Side-chain substitutions in an antibody Fv against human ISG15

The antibody covered a patch on a ubiquitin-like domain of human ISG15. On one side lay T23, T25 and the helical residues A27, H28 and Q31. On the other, a loop carrying E54, D55, Q56 and L57 led to E61 and Y62. All structures and binding effects described here were computed rather than measured.

Target sequence: DEPLSILVRNNKGRSSTYEVRLTQTVAHLKQQVSGLEGVQDDLFWLTFEGKPLEDQLPLGEYGLKPLSTVFMNLRLRGG

Starting design: VH: QVQLVQSGAEVKKPGASVKVSCKASGYTFTEYPINWMRQAPGQGLEWMGWIFIDIGKTKYADKFQGRVTFTLDTSISTAYMELSRLRSDDTAVYYCARADNLNGVLDYWGQGTLVTVSS VL: DVVMTQSPLSLPVTLGQPASISCRSSQSLLLSRGNSRVHWYLQKPGQSPQLLIYKVSNRASGVPDRFSGSGSGTDFTLKISRVEAEDVGVYYCMQGNQSPFTFGQGTKLEIK

Predicted complex (target, then binder):
Amino acid sequence: DEPLSILVRNNKGRSSTYEVRLTQTVAHLKQQVSGLEGVQDDLFWLTFEGKPLEDQLPLGEYGLKPLSTVFMNLRLRGG
Amino acid sequence: QVQLVQSGAEVKKPGASVKVSCKASGYTFTEYPINWMRQAPGQGLEWMGWIFIDIGKTKYADKFQGRVTFTLDTSISTAYMELSRLRSDDTAVYYCARADNLNGVLDYWGQGTLVTVSS
Amino acid sequence: DVVMTQSPLSLPVTLGQPASISCRSSQSLLLSRGNSRVHWYLQKPGQSPQLLIYKVSNRASGVPDRFSGSGSGTDFTLKISRVEAEDVGVYYCMQGNQSPFTFGQGTKLEIK
Repeated sequence: DEPLSILVRNNKGRSSTYEVRLTQTVAHLKQQVSGLEGVQDDLFWLTFEGKPLEDQLPLGEYGLKPLSTVFMNLRLRGG
Repeated sequence: QVQLVQSGAEVKKPGASVKVSCKASGYTFTEYPINWMRQAPGQGLEWMGWIFIDIGKTKYADKFQGRVTFTLDTSISTAYMELSRLRSDDTAVYYCARADNLNGVLDYWGQGTLVTVSS
Repeated sequence: DVVMTQSPLSLPVTLGQPASISCRSSQSLLLSRGNSRVHWYLQKPGQSPQLLIYKVSNRASGVPDRFSGSGSGTDFTLKISRVEAEDVGVYYCMQGNQSPFTFGQGTKLEIK
């Protein structure tokens, strides 16, 4: 269960690097993203290879590899 | 041995609240989320939501949002579910279950708590 | 929400005969590694649900090998190769792919 680096691309197209473990849940990754991006974790969802990531599932379920890019999608659509 | 032991049956009147406890033993309580389900008499199972103990995050099914609250007392390895503004169709057996996140499954369930709501 | 639809809802079976329960989801439950978070539970009379099969085809600890699961995408099946008296109860499929987690309606297996 070694740490690996992945990228999360925010809604503006900017990617940031996150150190994660494949055994941690999506909810834990969302907490990390929430802290860096300043967006509450209930206001966005993450996708990888077009699939929404479920909070209660481990990151490894989705096949993430070093330097995989995960996308941040905002739930609220203001004008 | 992993075990979840729930509080005893409750009889409540419409408009009241009920708080069901779920005491865990045989594993590290903070490492596994707790999910709550219910089952009305003669009916199927309905998921109510989960709580991640280590980060304190909750998610409630939309149907229960605003009426249900999940809380914890980690000093005694216990999770709680409180359901407010009870109505007769809240009569059900309520279950807690541990989530094994590696396999994404509810692997151990409590014995159930019957809550009866009647006037 | 993902709807899980079981058939049949009532399943009378002669002791020693096979049984099969179908569960269909309203949308694909494939994850990137080809796995689906579809689980099967048995609720024996008067008891809480117990895990039988997790992630489509994996038997839980202590579950006899006469129980098997299969399926992919939207179609999932639980099979019992030879029904015994202790198998009586209500069987539920469940999807854990996405919130809200949802259960099938249940299949009541009884000995005729």

Antibody residues are marked VH or VL and numbered sequentially along each chain, while unmarked residues belong to ISG15. Each round was built on, and compared with, the best variant so far, called the working design.

1. Versus the working design, VH N101P was predicted to bind about equally well. The CDR-H3 asparagine had rested against T25 and Q56, whereas proline only grazed these and P58. That packing apparently contributed little, and asparagine was retained.

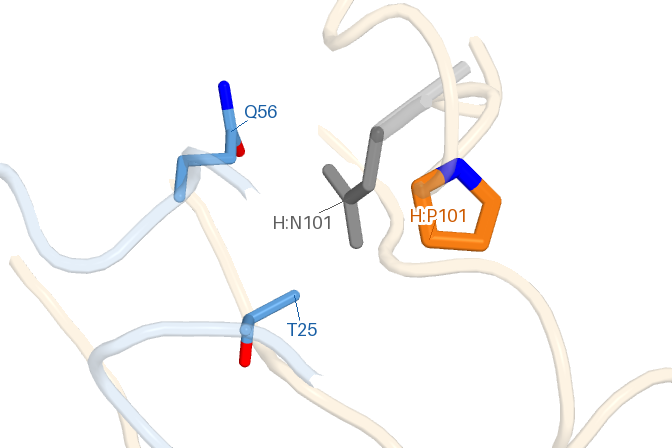
VH N101P beside T25 and Q56, with the old side chain gray, the new one orange and target residues blue. These views use one predicted model apiece and draw its polar contacts as dashes; the text counts only contacts that most of the models share.

2. VH W50S + VH L102A + VL G96W rendered the antibody a weaker predicted binder. VH W50 had covered D55 and Q56, VH L102 had met T23, and VL G96 had skimmed L57. The variant could not be placed reliably on the target, and no single substitution could be blamed. All three were dropped.

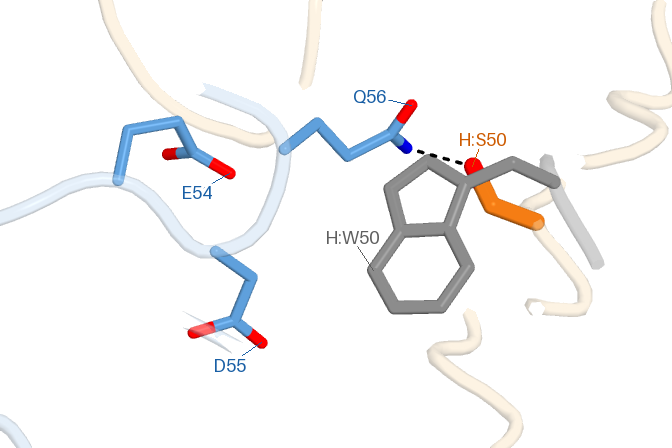
VH W50S with target E54, D55 and Q56.

3. VL G96T seemed to help binding in the model. Where glycine had only brushed L57, threonine formed a backbone hydrogen bond to Q56. VL N97 gained one too, and VL Q98 settled against E54, although hydrogen bonds from VH N35 to Q56 and VL S32 to Y62 disappeared. The branched threonine may have steadied CDR-L3 with its backbone facing the Q56 amide. It entered the working design.

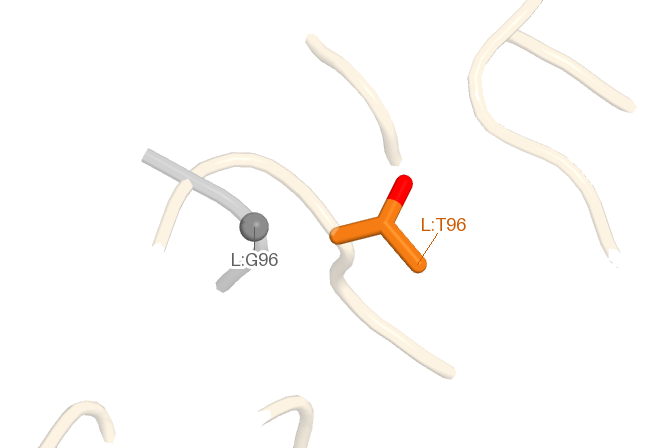
Close-up of VL G96T.

4. Introducing VH K57R left predicted affinity essentially unchanged. Both side chains formed salt bridges from CDR-H2 to D41 and D55, and both lay near the like-charged K30. Arginine added packing against D41, but the shared positive charge probably mattered more than shape. Lysine stayed.

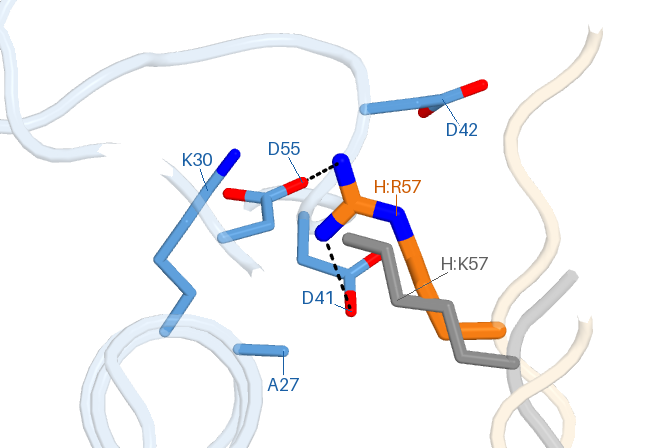
VH K57R with target A27, K30, D41, D42 and D55.

5. The computed outcome of VL N97T was a loss of binding. Both residues made the same backbone hydrogen bond to Q56, so the local contact did not explain it. Elsewhere, VH F52 lost its packing against A27 and VH N101 against T25, while CDR-L1 gained hydrogen bonds, perhaps reflecting a shift of the whole antibody. The substitution was set aside.

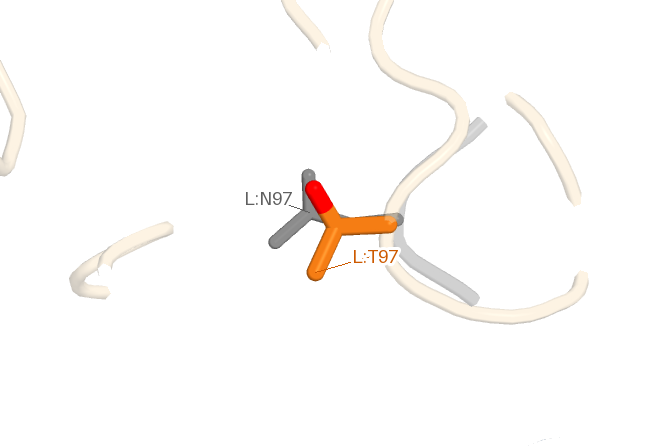
Close-up of VL N97T.

6. Against the working design, VH L102G was predicted to bind far worse. The CDR-H3 leucine had leaned on T23, and with glycine no dependable complex emerged. Removing a hydrophobic side chain while loosening the backbone plausibly cost both contact and loop shape. Leucine was kept.

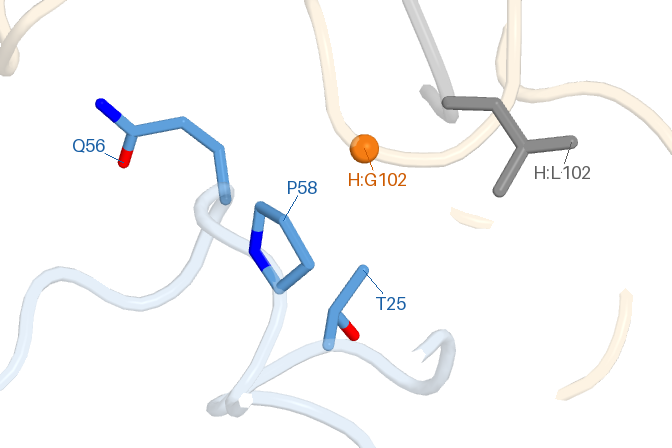
VH L102G near T25, Q56 and P58, with the previous antibody overlaid on the new pose.

7. VH L102D + VL Q98R + VL S99Q made the antibody a far weaker binder in the model. The original residues had contacted T23, rested on E54, and lightly touched E54 and Q56, respectively. The new binding geometry was uncertain. Putting a charge in place of the leucine was a plausible cause, given round 6, but the effects could not be separated. None was carried forward.

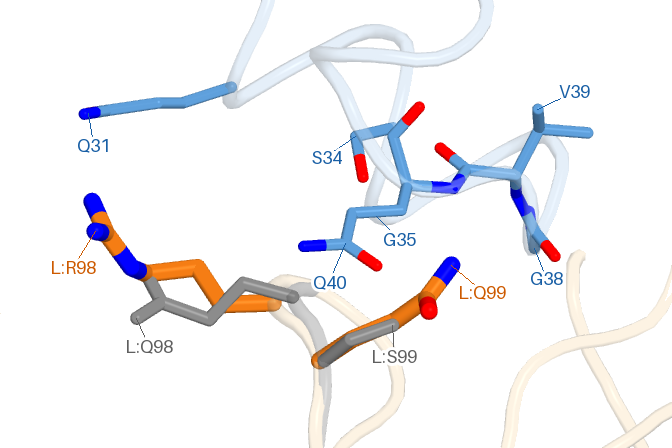
VL Q98R + VL S99Q near Q31, S34, V39 and Q40, with the previous antibody overlaid on the new pose.

8. Introducing VH D54L sharply decreased predicted affinity. The CDR-H2 aspartate had hydrogen-bonded to H28 and packed against it, while the leucine variant found no convincing placement. Leucine has a similar branched shape but no side-chain hydrogen bond acceptor, suggesting that this histidine needed a polar partner. Aspartate remained.

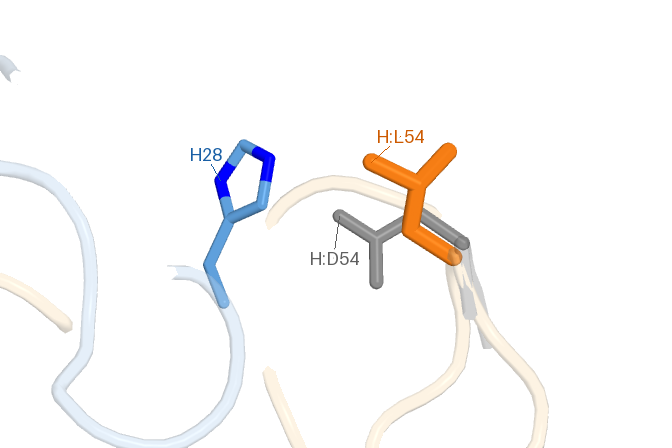
VH D54L with target H28.

9. For VL S32R, the modelled result was weaker binding. The CDR-L1 serine had hydrogen-bonded to the E61 backbone. Arginine instead lay against Y62 and formed a salt bridge with E49, but also approached the positive K65, and VH K57 lost its bridge to D55. These costs may have outweighed the new charge pair, and the substitution was discarded.

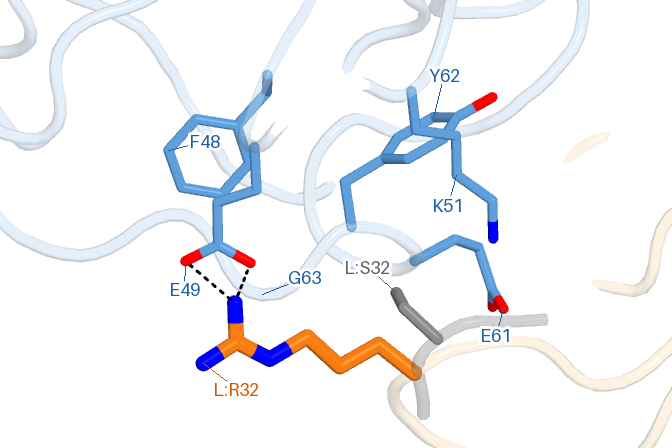
VL S32R with target residues including E49, K51, E61 and Y62.

10. Compared with the working design, VL R37F was predicted to bind better. Arginine had lain across L57 and P58 and formed a salt bridge with E61. Phenylalanine gave up that bridge and packed against all three, while VL R33 gained a backbone hydrogen bond to E61 and VL N35 gained packing there. An aromatic ring probably suited the nonpolar L57 and P58 better than a charge that is costly to take out of water. It joined the working design.

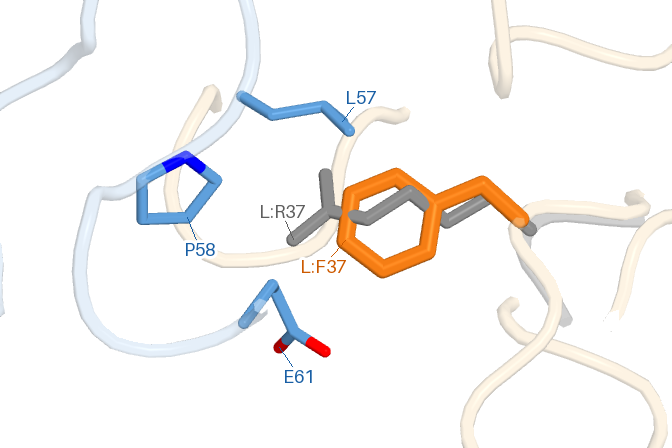
VL R37F with target L57, P58 and E61.

11. VL Q98R left the antibody with lower expected affinity. Arginine rested on E54 as glutamine had, gaining no salt bridge despite the opposite charges. Packing was lost between VH F52 and Q56, VH I55 and H28, and VL F37 and P58, so the longer side chain may have disturbed the wider fit. Glutamine was retained.

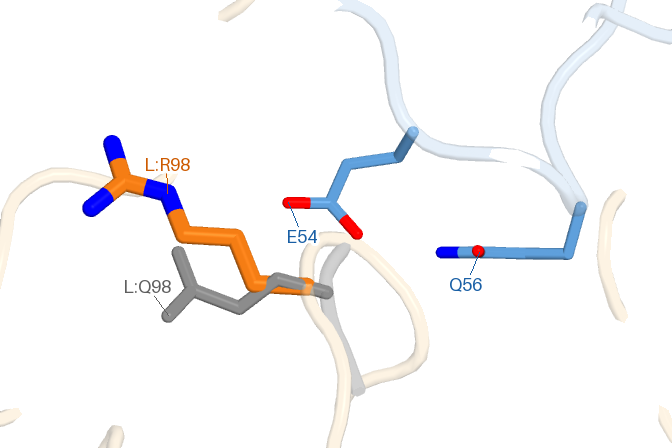
VL Q98R with target E54 and Q56.

12. VL S32P seemed to help modelled binding slightly. Serine had by now been hydrogen-bonding to K51 and touching Y62, and proline replaced this with packing against both. Unlike the arginine of round 9, its ring was compact and uncharged, and it may also have stiffened CDR-L1. Proline was carried forward.

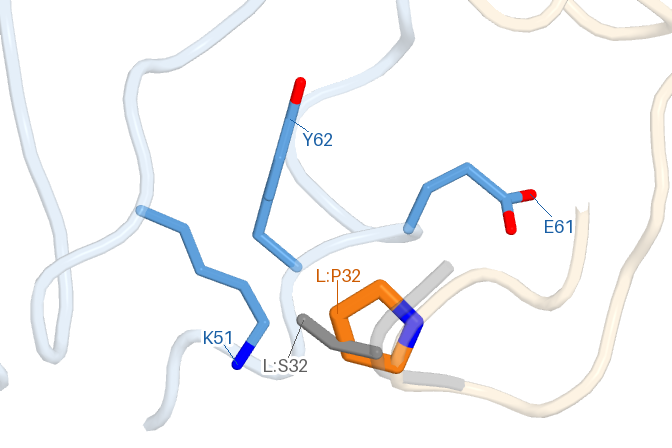
VL S32P with target K51, E61 and Y62.

13. Introducing VL R33S + VL N97T + VL S99T slightly increased predicted affinity. VL S33 gave up arginine's contact with G63, kept the packing and backbone bond with E61, and added another hydrogen bond to it. The two threonines preserved the backbone bonds to Q56 and E54. The added bond was a possible source of the gain, but VL R33S was never tried alone. All three were adopted, including VL N97T, which had fared worse by itself in an earlier background.

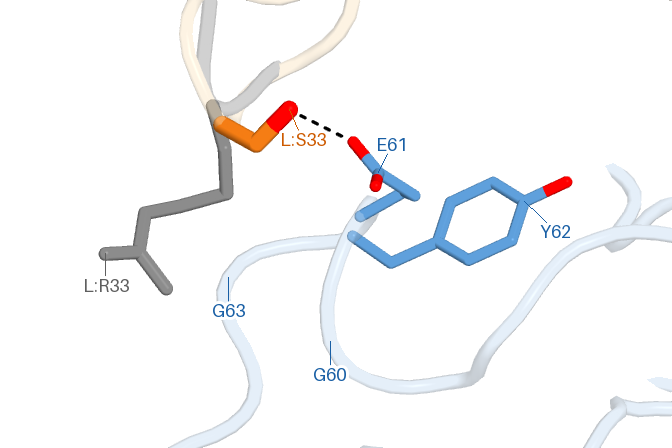
VL R33S with target G60, E61, Y62 and G63.

14. The predicted outcome of VH L102P + VL P32S + VL T99S was a loss of binding. VH P102 lacked leucine's contact with T23 and only skimmed P58 and E61. VL S32 kept Y62 and added hydrogen bonds to K51 and E61, and VL S99 kept the backbone bond to E54. Nearby, VL T97 lost its bond to Q56 and VL Q98 its packing on E54. The result fitted the earlier leucine replacements without isolating a cause, and the working design stood.

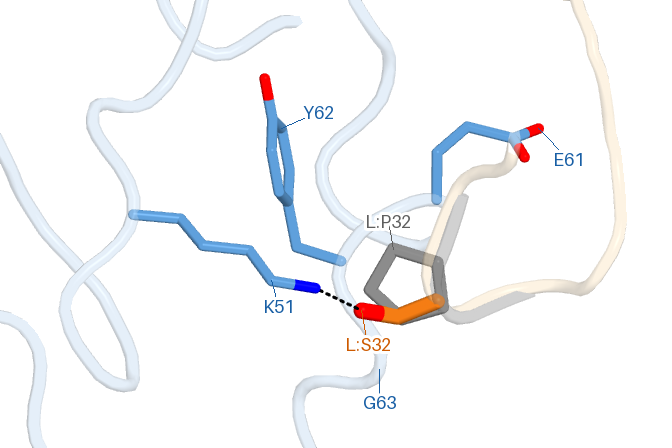
VL P32S with target K51, E61, Y62 and G63.

The best design overall came from round 13. It carried VL S32P + VL R33S + VL R37F + VL G96T + VL N97T + VL S99T, with VH unchanged. It was predicted to bind far better than the start, through a confidently modelled interface.

Final design: VH: QVQLVQSGAEVKKPGASVKVSCKASGYTFTEYPINWMRQAPGQGLEWMGWIFIDIGKTKYADKFQGRVTFTLDTSISTAYMELSRLRSDDTAVYYCARADNLNGVLDYWGQGTLVTVSS VL: DVVMTQSPLSLPVTLGQPASISCRSSQSLLLPSGNSFVHWYLQKPGQSPQLLIYKVSNRASGVPDRFSGSGSGTDFTLKISRVEAEDVGVYYCMQTTQTPFTFGQGTKLEIK

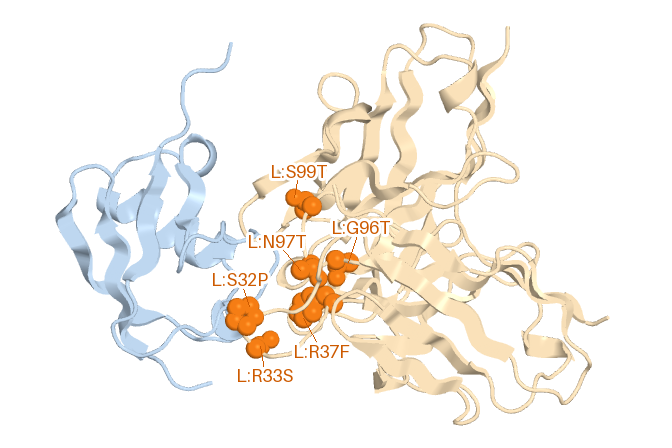
The final complex, with ISG15 pale blue, the antibody pale orange and side chains that differ from the start as orange spheres.

In VH, the predictions favored a hydrogen-bonding aspartate at 54 for H28, leucine at 102 against T23, and either lysine or arginine at 57 near D41 and D55. The aromatic VH W50 and VH F52 flanked Q56, though neither was tested alone. In VL, they favored an aromatic ring at 37 over L57 and P58, and threonine at 96, with the CDR-L3 backbone bonding to Q56 and E54. More tentatively, they favored proline at VL 32 beside Y62 and a small polar residue at VL 33 beside E61. They disfavored arginine at VL 32 or VL 98, leucine in place of the aspartate facing H28, and every variant that gave up VH L102.